Biochemist: The target is a MEKHLA domain-containing protein from Betaproteobacteria, possibly just one domain of it: MQLPAAEFLLRQSALICSSYAHWTGRQLLQGEMGDIVHRLFEADFAVLSHDTRPEPVFNYANRAAMRLFGMNWDEITRLPSRHSAEPMLQEERAGFLERVAAYGYVDDYSGVRIARDGSKFMIVNATVWNLVDGDGMYYGQAALIPQWRRL

The starting binder is a nanobody, numbered sequentially along its chain: QVQLQESGGGLVMTGGSLRLSCAVSGRTDSVKTVAWFRQAPGKEREFVSGMNLKSGDTYSADSVKDRFTISRDKTKNTVYLQMNSLKPEDTAVYYCAAARVSYDLRRLSSDLMAYWGQGTQVTVSS

Modelled complex:
Amino acid sequence: MQLPAAEFLLRQSALICSSYAHWTGRQLLQGEMGDIVHRLFEADFAVLSHDTRPEPVFNYANRAAMRLFGMNWDEITRLPSRHSAEPMLQEERAGFLERVAAYGYVDDYSGVRIARDGSKFMIVNATVWNLVDGDGMYYGQAALIPQWRRL
Amino acid sequence: QVQLQESGGGLVMTGGSLRLSCAVSGRTDSVKTVAWFRQAPGKEREFVSGMNLKSGDTYSADSVKDRFTISRDKTKNTVYLQMNSLKPEDTAVYYCAAARVSYDLRRLSSDLMAYWGQGTQVTVSS
């Protein structure tokens, strides 16, 4: 398994940050946008993204996210995103999908996630948003996890 | 803030043709994908045909791909569904829908649509 190319990290980091601003009107990284690869990777909050496959697989996680899930890069980028979470009830999932379609993102999301060792934690006040380029092309979704509690 | 208005539905004999129109108004710059879905009585809503407005790429479901064609009039913000060689199984309410994202059209589903028209009935008789 190869480590990600520097080109991918730059593109993915930029996509995560620009899409966040596009949908939410807020900045994920405060201040100047220089060296966004390093700044996103070393941010105090956890960030992940997944790809566009029918069963999406994570393709990015910053240091905080890797620590939170107890996984290294190779492990987390082989993980289907549904395996990191307890399933939603059908009605909750439908409501979540409707809001993301209508607004491009969802705020104040909470849910149970599963770390590598099987331990569970509750993410609190999370944001999920669609990743889009300047033409509106879909590249998957990202999540911001600013708070969590071990269960 | 985006409105979709379908027209062109009606009663047609087997083998006939109809052209559905979907007029897109409001914040049209936010619309990246337009698609047609249909729902027959007692069935789930299903994808028929879709278009990414920037690229012009189109995709139609296998059941209709040789008979239905999606197109648009760039000057009128209107998307069309030309339906030829109609069959009784094409009888359904046809919905125009729009998304704020350019998705892979082969995986387009109703859950991805932000806006929906009211639907127009197409009835194909023997």

Where is the site?

Structural biologist: It spans the target's helical Trp23, Leu97, Ala101 and Ala102, strand residue Val132, and loops around Pro54 and Asp135 to Tyr138. All structures and binding effects here are computed rather than measured. Each design is compared with the reference, the best so far.

Biochemist: Does K54Q/V101I/A114V impair binding?

Structural biologist: Yes, predicted binding is severely impaired, with no reliable pose. In CDR2, Lys54 gives up the charge behind its salt bridge to target Asp135. In CDR3, Val101 grows against target Trp23, Val132 and Tyr138, and Ala114 grows beside target Ala101 and Ala102. Any of these could be responsible.

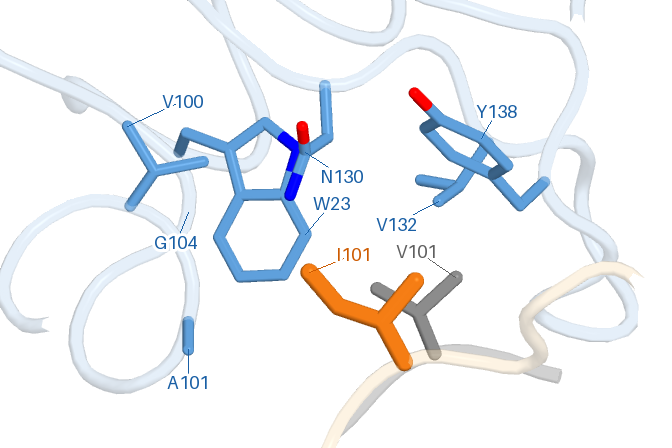
V101I near target Trp23, Val132 and Tyr138, with the old side chain gray, the new orange and target residues blue. Each close-up shows one of several predicted models, with close polar atoms joined by dashes; the text follows the consensus of the predictions, so the two can differ.

Biochemist: Does R100S/A114L weaken the interaction?

Structural biologist: Yes, the modelled interaction weakens sharply and docking becomes uncertain. CDR3's Arg100 lies against target Trp23 and hydrogen-bonds to the target's Ala102 backbone. Serine lacks that reach, though the other swap may also matter.

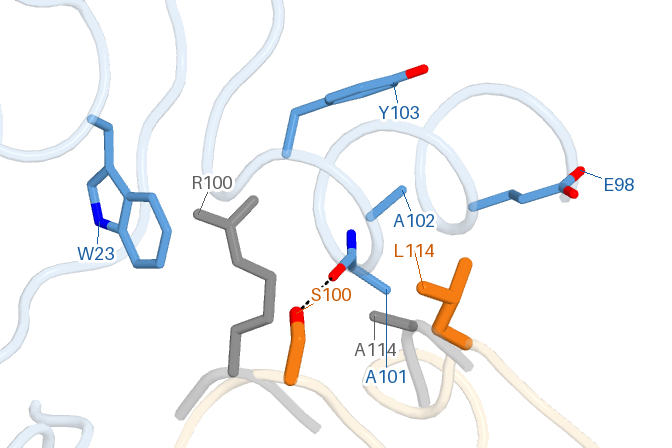
R100S/A114L near target Trp23, Ala101 and Ala102.

Biochemist: Does A114L alone improve complementarity?

Structural biologist: No, expected binding is far worse, without a credible pose. Binder Ala114 only grazes target Ala101 and Ala102, yet apparently there is no room for leucine. This swap could suffice to explain the previous design.

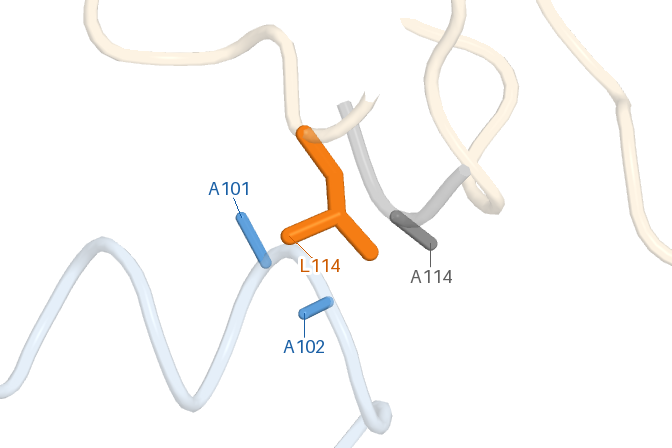
A114L beside target Ala101 and Ala102.

Biochemist: What does L112S do to binding strength?

Structural biologist: Predicted strength falls steeply, and no dependable pose remains. The faint contact between CDR3's Leu112 and target Ala101 hardly explains that. Perhaps the leucine supports the loop's shape.

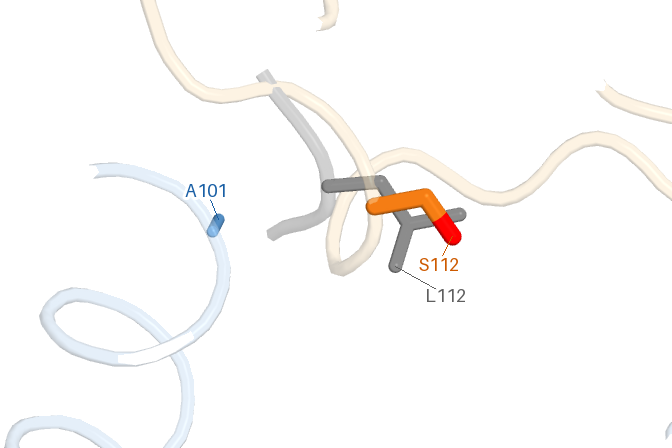
L112S beside target Ala101.

Biochemist: Is binding impaired by D111L?

Structural biologist: Yes, computed binding is worse. Both side chains at this CDR3 position rest on target Leu97, so contacts don't explain it. The binder may benefit from an acidic group there.

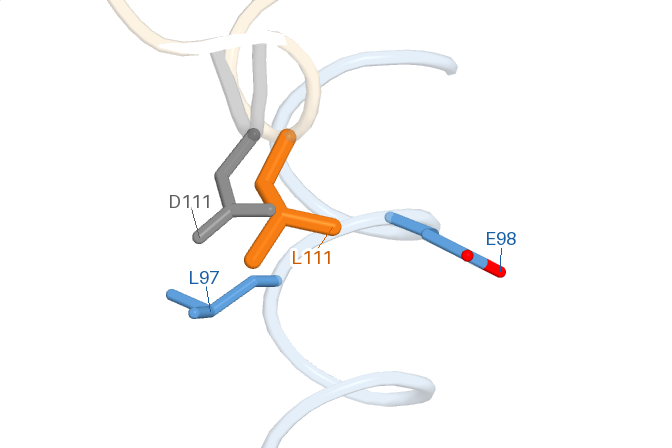
D111L near target Leu97 and Glu98.

Biochemist: Is the interaction weaker with S102Y/D111Y?

Structural biologist: Yes, it is predicted to be much weaker, with no convincing pose. CDR3's Ser102 makes backbone hydrogen bonds with target Gly136 and Tyr138. A bulky ring could obstruct that close approach, but the acid beside target Leu97 disappears too.

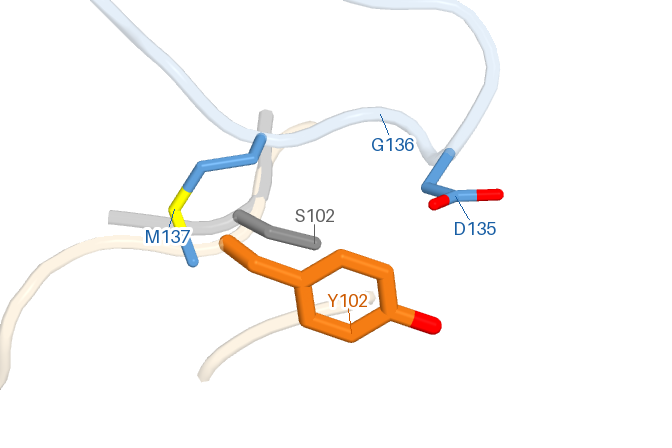
S102Y beside target Asp135, Gly136 and Met137.

Biochemist: Does R100Y/V101K make a better fit?

Structural biologist: No, modelled binding worsens greatly, and the binder cannot be placed reliably. Arginine's hydrogen-bonding group is removed, while lysine brings charge to the greasy patch of target Trp23, Val132 and Tyr138. Either could be costly.

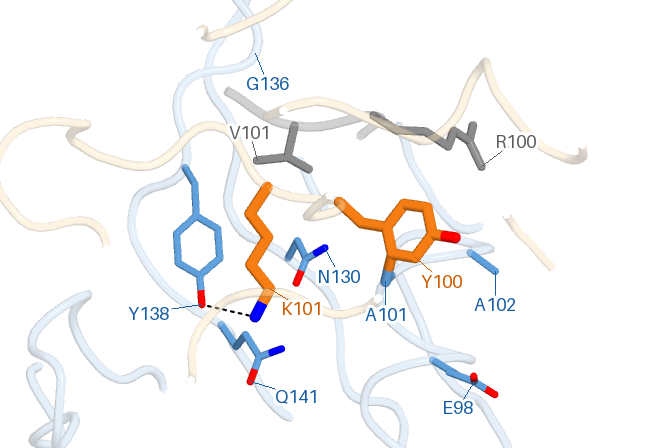
R100Y/V101K near target Ala102, Asn130 and Tyr138.

Biochemist: How does N52H affect binding strength?

Structural biologist: Predicted strength increases, making this the reference. Neither side chain at this CDR2 position touches the target steadily. However, binder Ser102 now contacts target Met137, and binder Tyr103, already against target Tyr138, gains a hydrogen bond to target Asn130. The effect looks indirect, perhaps through CDR3's positioning.

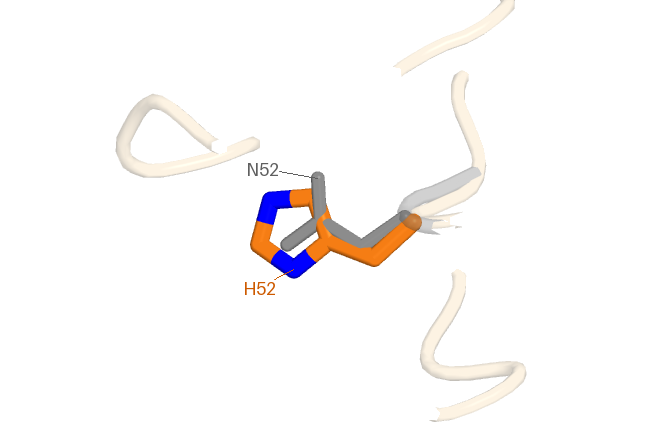
N52H, with no target residue close enough to draw.

Biochemist: Does S102A/D111E impair binding?

Structural biologist: No, expected binding improves, and both swaps enter the reference. Binder Ala102 keeps the backbone bonds, which need no hydroxyl, and still meets target Met137, as binder His52 now does. Glu111 retains the negative charge and the contact with target Leu97. Alanine may suit the nonpolar methionine, but neither swap is isolated.

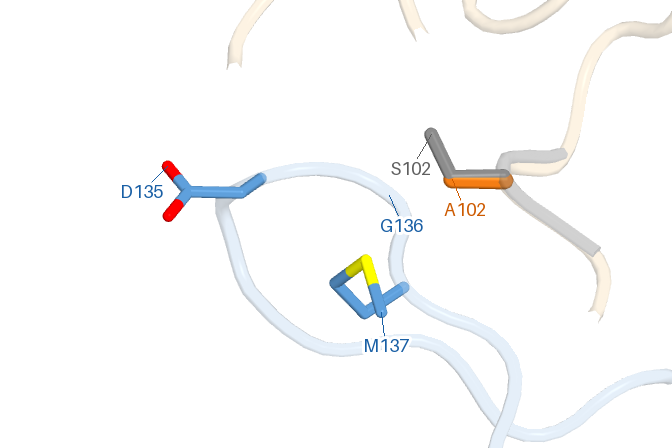
S102A beside target Asp135, Gly136 and Met137.

Biochemist: Does M113F weaken the interaction?

Structural biologist: No, the computed interaction is essentially unaffected, so the reference stays. Like methionine, phenylalanine at this CDR3 position only brushes target Ala101. Binder Ala114 settles against target Ala101 and Ala102, without evident benefit.

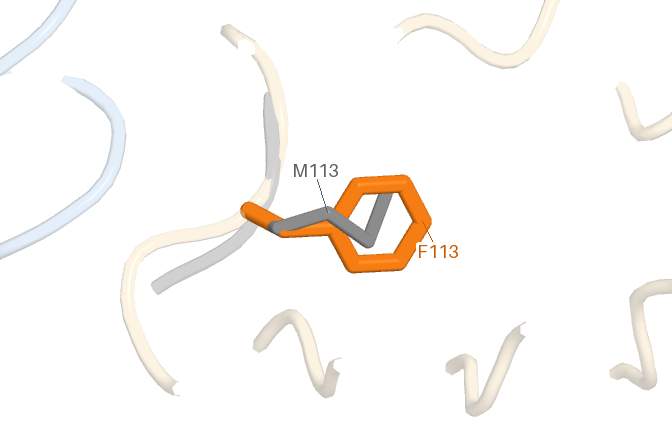
M113F, with no target residue within drawing range.

Biochemist: Does Y103L/E111R improve complementarity?

Structural biologist: No, predicted binding is far worse, leaving the pose unresolved. Leucine cannot reproduce binder Tyr103's hydrogen bond to target Asn130 or its aromatic contact with target Tyr138. Arginine also reverses the charge beside target Leu97, so the blame is uncertain.

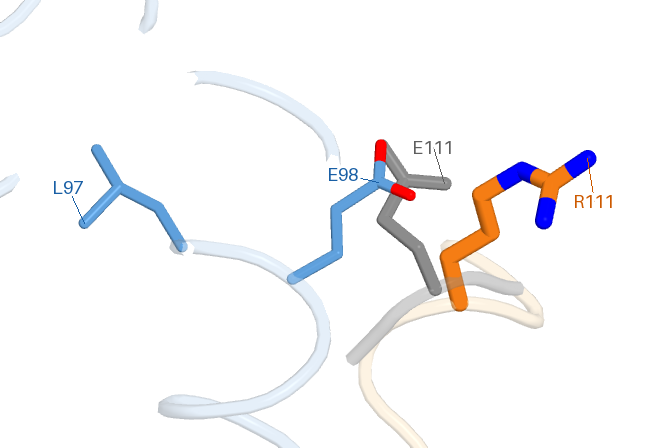
E111R near target Leu97 and Glu98.

Biochemist: What is the impact of R107M/A114N?

Structural biologist: Modelled binding strength drops sharply, with no trustworthy pose. CDR3's Arg107 lies on target Pro54, and methionine removes its charge. Asparagine adds bulk at binder position 114 and may crowd the target helix, as leucine seems to.

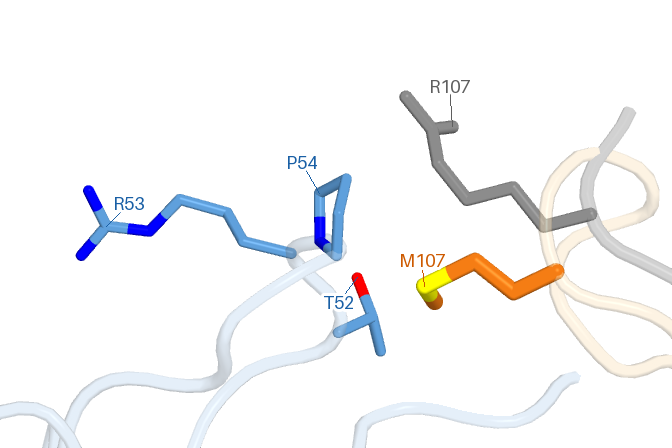
R107M near target Thr52, Arg53 and Pro54.

Biochemist: Does S30I/D57K/M113F impair binding?

Structural biologist: No, predicted binding improves, and this becomes the reference. Binder positions 30 in CDR1 and 57 in CDR2 have no steady target contact before or after. Binder Ala114 again settles onto target Ala101 and Ala102, but M113F alone does that without a gain. The added swaps presumably contribute, though contacts don't show how.

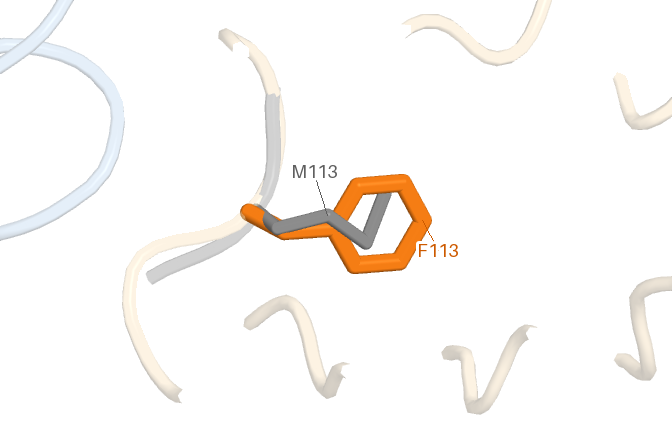
M113F in this design, with no target residue near enough to draw.

Biochemist: Does R100V/A102T weaken the interaction?

Structural biologist: Yes, it is expected to weaken greatly, and no firm pose emerges. Valine cannot make arginine's hydrogen bond to the target helix, and branched threonine may crowd the backbone pairing beside target Met137.

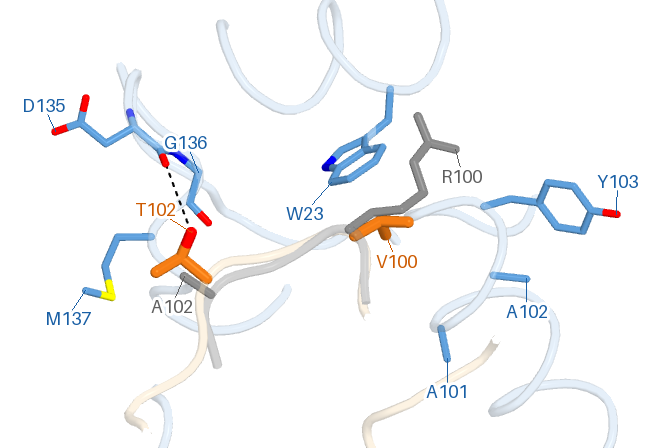
R100V/A102T near target Trp23, Ala102, Gly136 and Met137.

Biochemist: Is the fit better with R100D/A102G?

Structural biologist: No, computed binding is much worse, and placement is uncertain. Aspartate is short and cannot donate a hydrogen bond to a target backbone carbonyl. Glycine removes the methyl near target Met137 and may loosen CDR3.

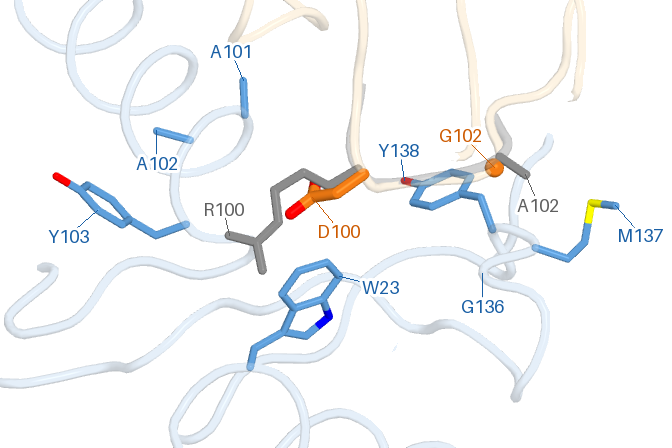
R100D/A102G laid onto the earlier design's pose, near target Trp23, Ala102 and Met137.

Biochemist: How does V101N/A102E change binding strength?

Structural biologist: Predicted strength decreases greatly, and the pose shifts. Binder Asn101 keeps target Trp23 but loses Val132 and Tyr138, while binder Glu102 makes no steady contact. Binder Lys32, His52 and Lys54 also let go of the target's Asp135 to Met137 stretch. New contacts, from binder Glu44 to target Pro54 and binder Arg100 to target Ala102 and Tyr103, evidently don't compensate. Polar side chains may fit poorly here, though the swaps aren't separated.

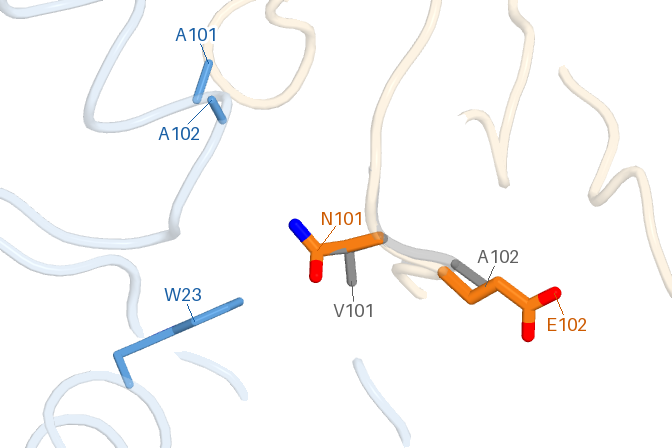
V101N/A102E, with the old binder laid onto the new pose, near target Trp23, Ala101 and Ala102.

Biochemist: Which design is best overall?

Structural biologist: The one carrying S30I/N52H/D57K/S102A/D111E/M113F, predicted to be far better than the start, with a confidently modelled interface: QVQLQESGGGLVMTGGSLRLSCAVSGRTDIVKTVAWFRQAPGKEREFVSGMHLKSGKTYSADSVKDRFTISRDKTKNTVYLQMNSLKPEDTAVYYCAAARVAYDLRRLSSELFAYWGQGTQVTVSS

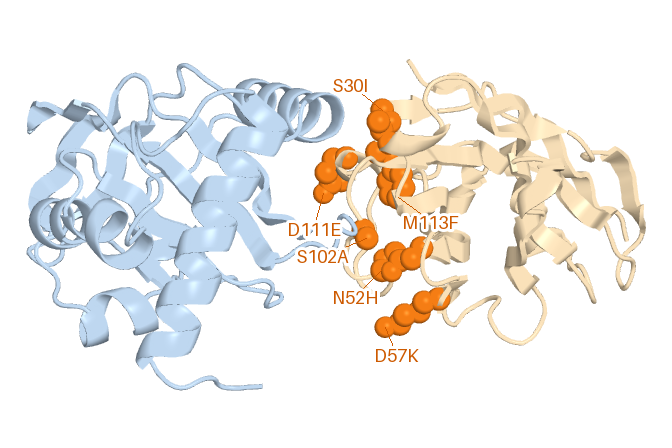
The final complex, with the target pale blue, the binder pale orange and side chains differing from the start as orange spheres.

Biochemist: What does this target want from a binder?

Structural biologist: The predictions favor keeping the CDR3 core: Arg100 reaching target Trp23 and the Ala102 backbone, nonpolar Val101 against target Trp23, Val132 and Tyr138, a small residue at 102 pairing with the target loop's backbone, and Tyr103 hydrogen-bonding to target Asn130. Around it, they favor His52 by target Met137, Lys54 opposite target Asp135, Arg107 on target Pro54 and an acid at 111 by target Leu97. Much of this rests on combined swaps.

The clearest things to avoid in the binder are leucine at 111 or 114 and serine at 112, each predicted to hurt on its own. More tentatively, avoid replacing Arg100 or putting bulk or charge at 101 and 102.